# Fitting a nanobody to Deinococcus glutaredoxin 2

This site on glutaredoxin 2 from Deinococcus poses a mixed chemical problem. Nonpolar side chains, exposed backbone and a cluster of acidic residues lie close together, so a binder must cover greasy surface while satisfying the polar groups beside it.

Target sequence: MTDSAAAPLPSTPLIPVFYTRASCKLCQQAEALLRAWEVPFQRVDIAGDEDLIARYGHHVPVLTLPLPGGERTLHRGPLTRSSLPALQLRLIRLRRELSSAPRQLH

Starting nanobody: EVQLVESGGGLVQPGGSLRLSCAASGRSLLYYMTAWFRQAPGQEREFVAGILGVSGHTLYADSVRGRFTNSRDNSKNTLYLQMNSLRAEDTAVYYCAATERSLSPSEFRPENFDYWGQGTLVTVSS

Predicted complex (target, then binder):
């Protein structure tokens, strides 16, 4: 149940995953900011899954980007109005790892 | 609209293995919540395994954990269910299902899925 080693690699495009919990006020505030900023994301409530709770339960809200090498954290914890520039910069940097770069040597 | 077609079912002895496929057409499954359900004779459909959308995180019913492996090949828009160590109680019609709704892990129930395949029969018998 914790092992997903056989999971297929995602193709493109990739949008962030927003991990949340229903009773989390800071998660609700973060979600509203993401929507106001028009950042696309897929929402995942962690309730009911032991692995997600163990991984993210003390850290929600968490925003990740699924990449071929695994999910990479974009942001952990509360978002504020000033969080957007750092979030956008990190998203750009992580997406560059996904693009076909000349230095893809294996 | 997405359309789903299962294949790979058959007759197998206890302890054996089968791999089920669910080919999708119309739309990419990448952002869909997807799942396998099964229905044994006289029973309701029950959750088997699922994938939480683009994250790729997999979910398993307790009865299959450690024996079944759920996966998705995005380039072929296809789900796979590798079933190992099969038992008589695994005999059922297996269905793949998908929805665009955001679901929590506890919401992987048949009534929350919009798109279904026709099913493929797995029979585990000596």
């Amino acid at each position: 149940m914790t092992d997903s080693a056989a999971a297929p690699l995602p193709s493109t495009p990739l949008i962030p995953v927003f991990y949340t919990r229903a009773s989390c006020k800071l998660c609700q505030q973060a979600e509203a900011l993401l929507r106001a900023w028009e950042v696309p994301f897929q929402r995942v409530d962690i309730a009911g899954d032991e692995d997600l709770i163990a991984r993210y339960g003390h850290h929600v809200p968490v925003l990740t980007l699924p990449l071929p090498g695994g999910e990479r954290t974009l942001h952990r914890g509360p978002l504020t109005r000033s969080s957007l520039p750092a979030l956008q910069l990190r998203l750009i940097r992580l997406r560059r790892e996904l693009s076909s770069a000349p230095r893809q040597l294996h | 609209e997405v359309q789903l077609v299962e294949s790979g079912g058959g007759l197998v002895q206890p302890g054996g293995s089968l791999r089920l496929s669910c080919a999708a057409s119309g739309r990419s499954l990448l952002y869909y919540m997807t799942a396998w359900f099964r229905q044994a004779p006289g029973q309701e459909r029950e959750f088997v395994a699922g994938i939480l959308g683009v994250s790729g995180h997999t979910l398993y019913a307790d009865s299959v954990r450690g024996r079944f492996t759920n996966s998705r090949d995005n380039s072929k828009n296809t789900l796979y269910l590798q079933m190992n160590s099969l038992r008589a109680e695994d005999t059922a019609v297996y269905y793949c299902a998908a929805t665009e709704r955001s679901l929590s892990p506890s919401e992987f129930r048949p009534e929350n899925f919009d798109y279904w395949g026709q099913g493929t029969l797995v029979t585990v018998s000596s």

Numbering is sequential along each chain and follows no antibody scheme. Residues belong to the binder unless marked as the target's. All structures and binding changes here are computed predictions, not measurements.

At the start, the nanobody's CDR1 loop meets target P13, I15 and Q42. CDR2 spans target V17, Q42, D49, L52 and P66, while CDR3 follows target R43, D45 and A47 to D49. Each candidate is built on, and compared with, the best design so far, initially the starting nanobody.

## 1. L52Q + H57Y

How do glutamine and tyrosine fare in CDR2?

Result: The candidate ranks far lower. Originally, L52 grazes target Q42, V44 and L52, while H57 hydrogen-bonds to target D49 and touches target L52. The variant has no reliable predicted placement, and neither mutation can be singled out.

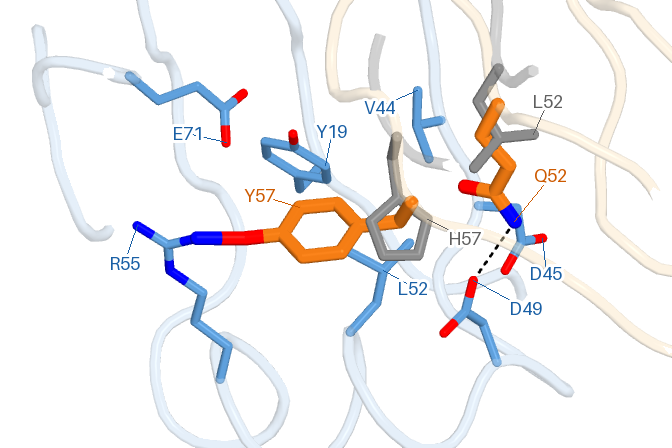
L52Q + H57Y near target V44, D49 and L52, with old side chains gray, new ones orange and target residues blue. In every panel, a dashed line is a polar contact in that particular model; some don't hold up in repeat predictions, and the text doesn't count them.

## 2. V54I + S55T

What does an extra methyl group on each of these CDR2 neighbors do?

Result: Predicted affinity decreases. I54 keeps valine's backbone hydrogen bond to target Q42 and its packing against target Q42 and P66. T55 trades contact with target V17 for hydrogen bonds to target Y19 and E71. Elsewhere, H57 settles against target D49, but S102 loses its bond to the backbone of target R43. The new bonds may not repay what is lost.

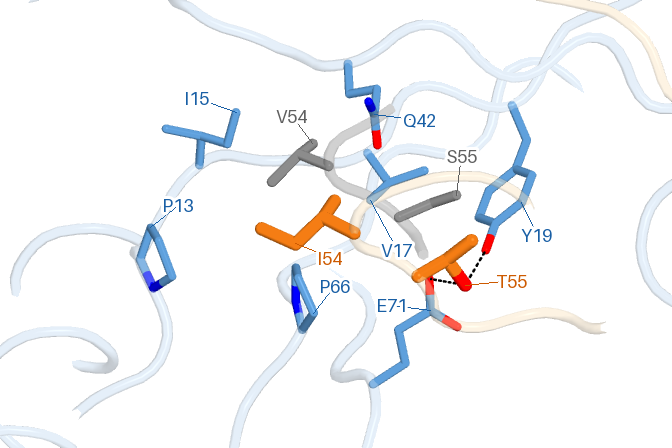
V54I + S55T with target V17, Y19, Q42, P66 and E71.

## 3. S106L

What happens when leucine replaces this CDR3 serine?

Result: The mutation is computed to be favorable. Serine hardly reaches target A47, whereas leucine lies against target A47 and G48, and H57 also gains packing with target D49. Alanine and glycine leave an accessible surface that a larger nonpolar side chain can plausibly cover. S106L is carried forward.

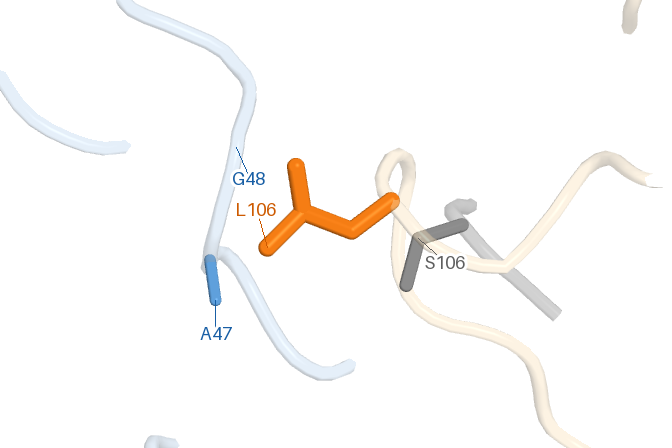
S106L beside target A47 and G48.

## 4. L52F + V54T

How does CDR2 respond to an aromatic ring and a hydroxyl group?

Result: There is a large predicted loss. Phenylalanine adds bulk near target V44, and threonine puts a polar group where valine meets target Q42 and P66. Either could matter, but no dependable arrangement emerges to show which.

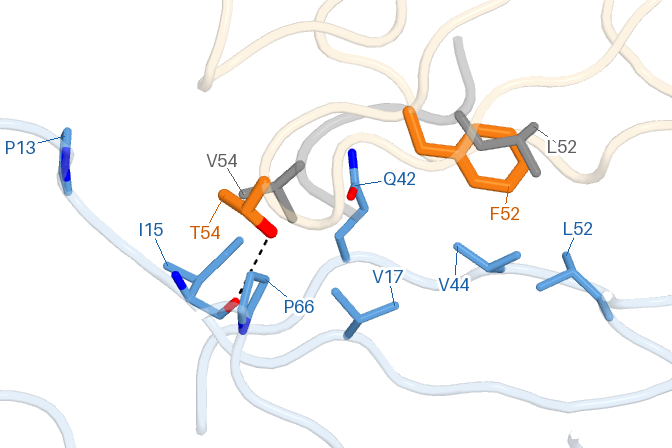
L52F + V54T among target Q42, V44, L52 and P66.

## 5. L52I

Are leucine and isoleucine interchangeable here?

Result: The candidate ranks lower. Isoleucine presses against target V44, which leucine only brushes, so the contacts do not explain the decline. Branching nearer the backbone may suit this CDR2 position less well.

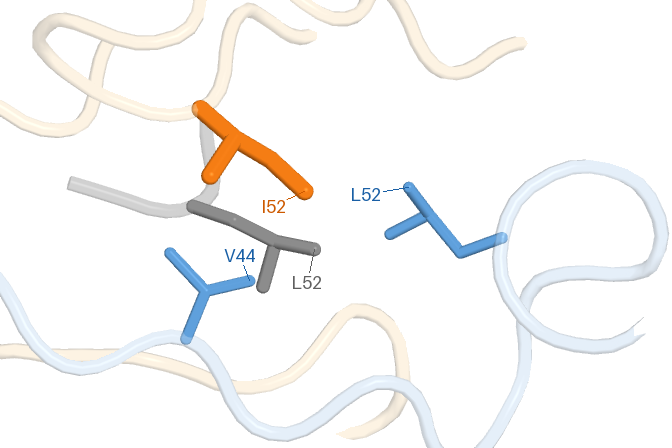
L52I near target V44 and L52.

## 6. S55T + H57R

What comes of threonine and a positive charge in CDR2?

Result: The pair is computed to be unfavorable. T55 keeps the contact with target V17. H57 hydrogen-bonds to target D49 and R55, whereas R57 forms salt bridges with target D49 and D51 but sits near the like charge of target R55. L52 and S102 gain packing, while L59 leaves target D49. Repulsion may offset the salt bridges, though threonine's share is unknown.

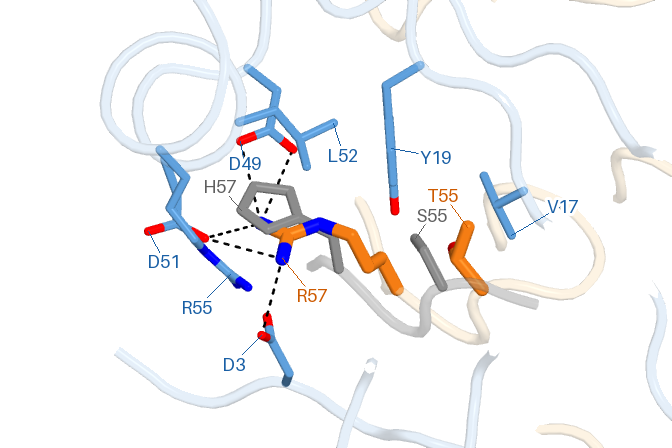
S55T + H57R with target V17, D49, D51 and R55.

## 7. S55P + H57Y

How do proline and tyrosine behave at the same positions?

Result: Predicted affinity decreases sharply, and the model cannot place the binder with confidence. Proline restricts the backbone beside target V17, and tyrosine replaces the histidine bonded to target D49. Both candidates containing H57Y fare badly, but neither isolates it.

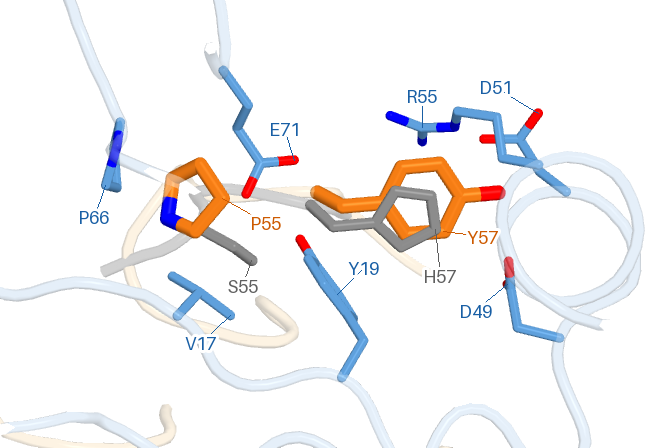
S55P + H57Y laid onto the earlier design's pose, near target V17, D49 and R55.

## 8. M33F

What does phenylalanine do in place of this CDR1 methionine?

Result: The candidate ranks higher. Methionine only skims target Q42, R43 and V44. Phenylalanine rests against target Q42, and S102 gains packing with target R43. A rigid, flat ring may cover this strand better than a flexible chain does. M33F joins S106L in the best design so far.

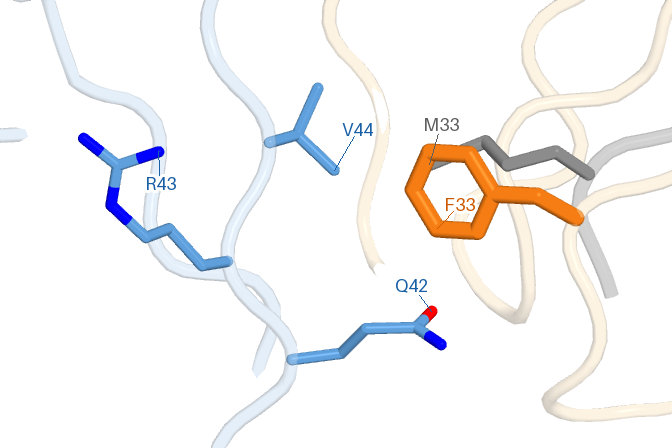
M33F beside target Q42, R43 and V44.

## 9. L52I

How does isoleucine fare with F33 present?

Result: Again there is a predicted loss. I52 makes the same closer contact with target V44 as before. The repeat suggests a preference for leucine's shape that holds with either residue at position 33.

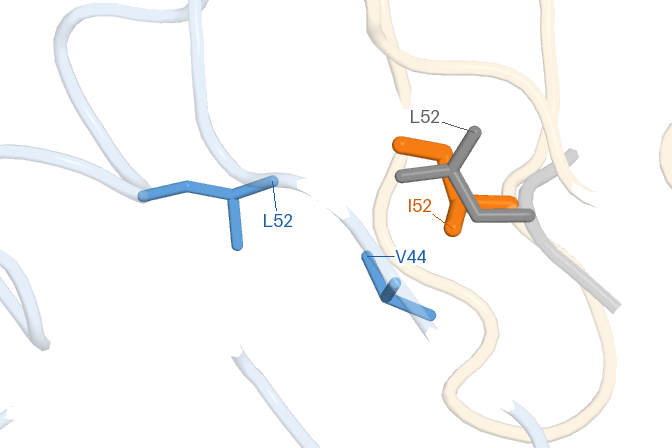
L52I with target V44 and L52.

## 10. L59Y

What follows from placing tyrosine at this CDR2 position?

Result: The candidate ranks much lower. Tyrosine keeps leucine's contact with target D49, reaches target G48 and hydrogen-bonds to its backbone. L52 gains packing with target V44, while S102 loses packing with target R43. These contacts do not account for so large a drop, although the long side chain may be awkward to accommodate.

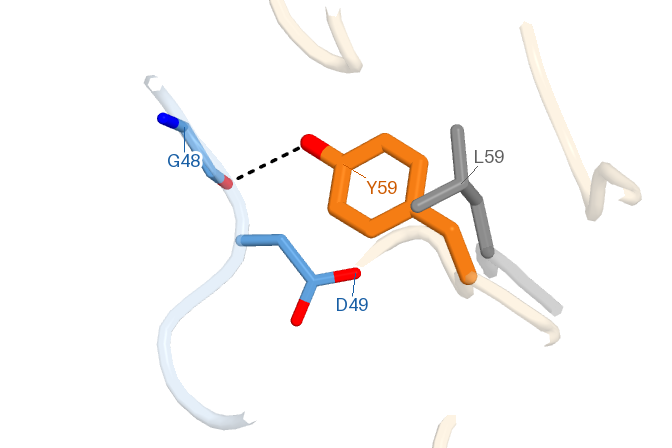
L59Y beside target G48 and D49.

## 11. S104V

What is the effect of exchanging this CDR3 serine for valine?

Result: The mutation is computed to be strongly unfavorable. Serine sits against target D45, and the valine variant's position on the target is uncertain. A branched, nonpolar group may crowd the aspartate or shield it from water.

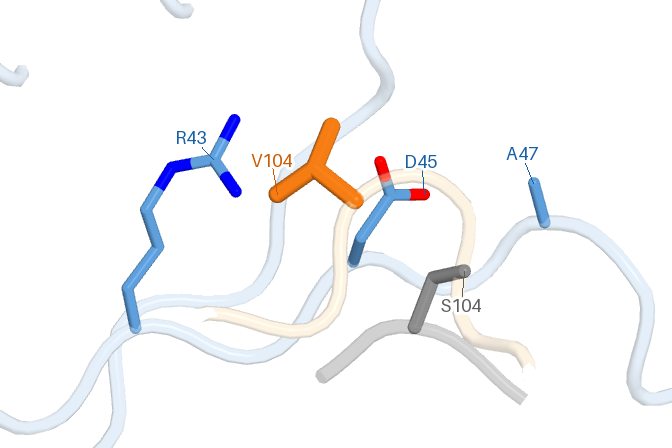
S104V laid onto the earlier design's pose, near target R43, D45 and A47.

## 12. S102P

How does proline fare at this point in CDR3?

Result: Predicted affinity is essentially unchanged. Serine touches target R43 and hydrogen-bonds to its backbone, while proline makes only glancing contact. The bond may contribute little, or proline's rigidity may compensate. The best design so far keeps serine.

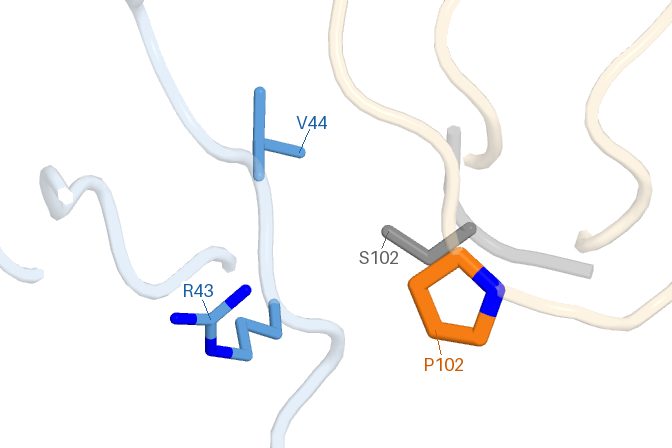
S102P near target R43 and V44.

## 13. L52H

What does histidine alone do at position 52?

Result: The predicted loss is large, and no trustworthy complex emerges. A polar ring probably suits the nonpolar surroundings of target V44 and L52 poorly. Despite leucine's light contacts, every candidate replacing it ranks lower.

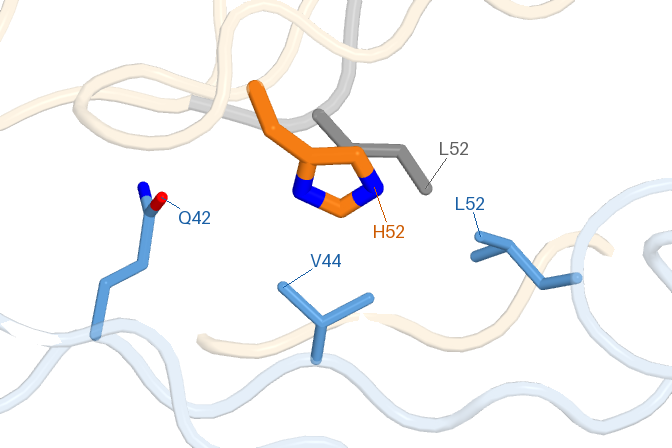
L52H among target Q42, V44 and L52.

## 14. S55T + H57R

How does this pair behave alongside F33?

Result: Predicted affinity decreases once more. T55 stays against target V17, and R57 exchanges histidine's hydrogen bond for salt bridges with target D49 and D51. It again approaches target R55, and L59 again loses contact with target D49. The neighboring positive charge may make this patch less welcoming than its acids suggest.

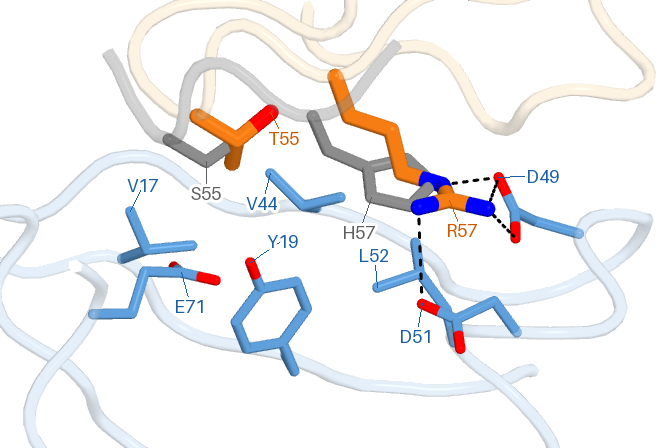
S55T + H57R with target V17, D49, D51 and L52.

## 15. T58A + L59H

What do alanine and histidine bring to this end of CDR2?

Result: The pair yields a predicted gain. A58, like threonine, scarcely meets target D49. H59 retains leucine's packing there and adds a hydrogen bond to it. The binder also shifts, and L52 closes against target V44. A compact donor plausibly suits the aspartate, but neither mutation is tested alone. Both are carried forward.

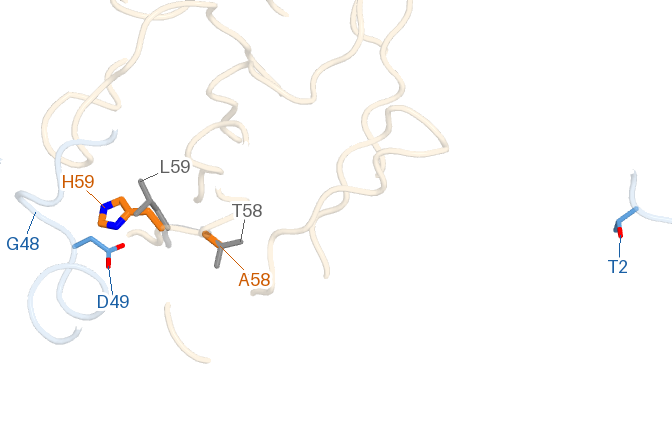
T58A + L59H near target G48 and D49.

## 16. G53A

What difference does a methyl group make at this CDR2 glycine?

Result: The candidate ranks far lower. Alanine contacts target Q42 more closely, and V54 reaches target V17. However, Y31 loses its hydrogen bonds to target Q42 and the backbone of target I15, and L52 loses its packing with target V44. Glycine's small size or flexibility probably lets these neighbors seat properly.

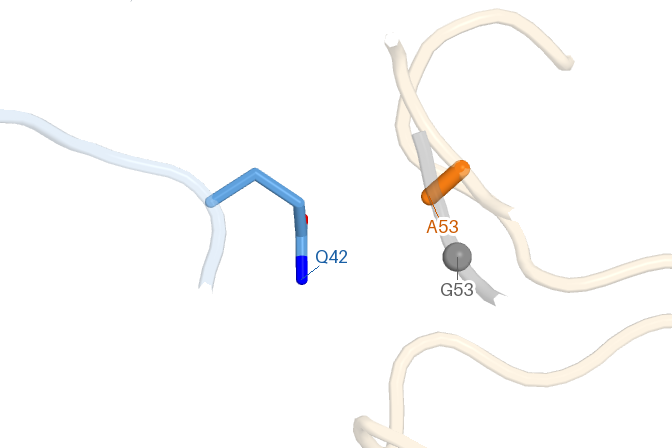
G53A beside target Q42.

## 17. L30V

How does a shorter side chain fare here in CDR1?

Result: The candidate ranks about level. Valine lies against target L14, which leucine only grazes, but the closer contact brings no clear predicted benefit. L30 stays.

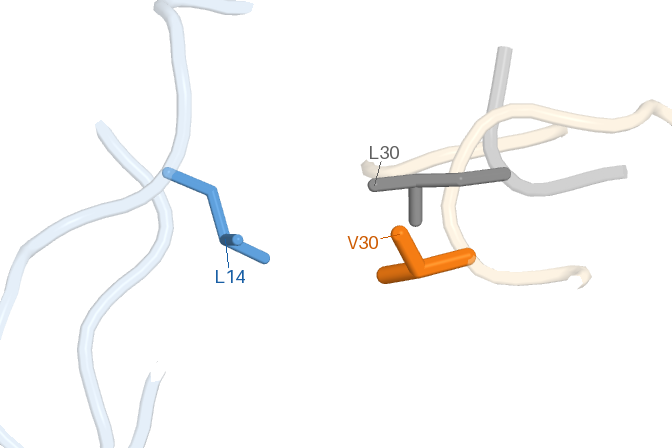
L30V beside target L14.

## 18. S55R

What happens with arginine alone at position 55?

Result: Predicted affinity decreases steeply, and the binding arrangement is unresolved. Serine fits against nonpolar target V17, where a long, charged side chain may be hard to house.

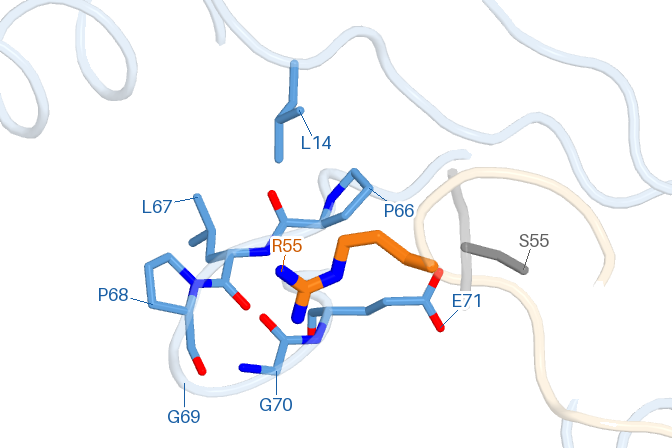
S55R laid onto the earlier design's pose, near target L14, P66 and E71.

## The resulting design

The best design overall comes from candidate 15 and carries M33F + T58A + L59H + S106L. It ranks far higher than the starting nanobody, with a confidently predicted interface.

Final sequence: EVQLVESGGGLVQPGGSLRLSCAASGRSLLYYFTAWFRQAPGQEREFVAGILGVSGHAHYADSVRGRFTNSRDNSKNTLYLQMNSLRAEDTAVYYCAATERSLSPLEFRPENFDYWGQGTLVTVSS

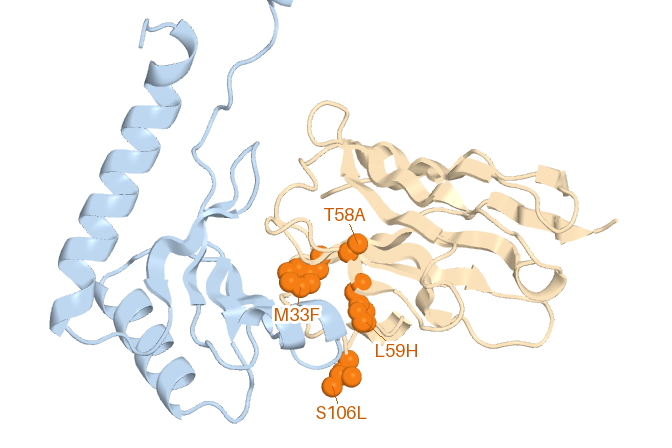
The final complex, with the target pale blue, the binder pale orange and side chains that differ from the start as orange spheres.

## What this target wants

Around target I15 and the strand from Q42 to V44, the predictions favor aromatic and aliphatic cover with backbone hydrogen bonding. Y31 and V54 bond to target Q42 through their backbones, F33 lies against it, and L52 meets target V44. Keep leucine at 52, glycine at 53 and a small residue such as serine at 55, facing target V17.

At the acidic patch, the predictions favor compact hydrogen-bond donors, with H57 and H59 both engaging target D49. Framework R65 forms salt bridges with target E50 and D51, though no mutation tests its contribution. In CDR3, small, polar S104 suits target D45, while nonpolar P105 and L106 cover target A47 and G48. Positions 30 and 102 tolerate the substitutions tried.

The predictions argue against tyrosine at 59, valine at 104 and arginine at 55. Tyrosine and arginine at 57 also appear unfavorable, though they are tested only in pairs. An added hydrogen bond or salt bridge does not guarantee a predicted gain, so check what happens to the contacts around it.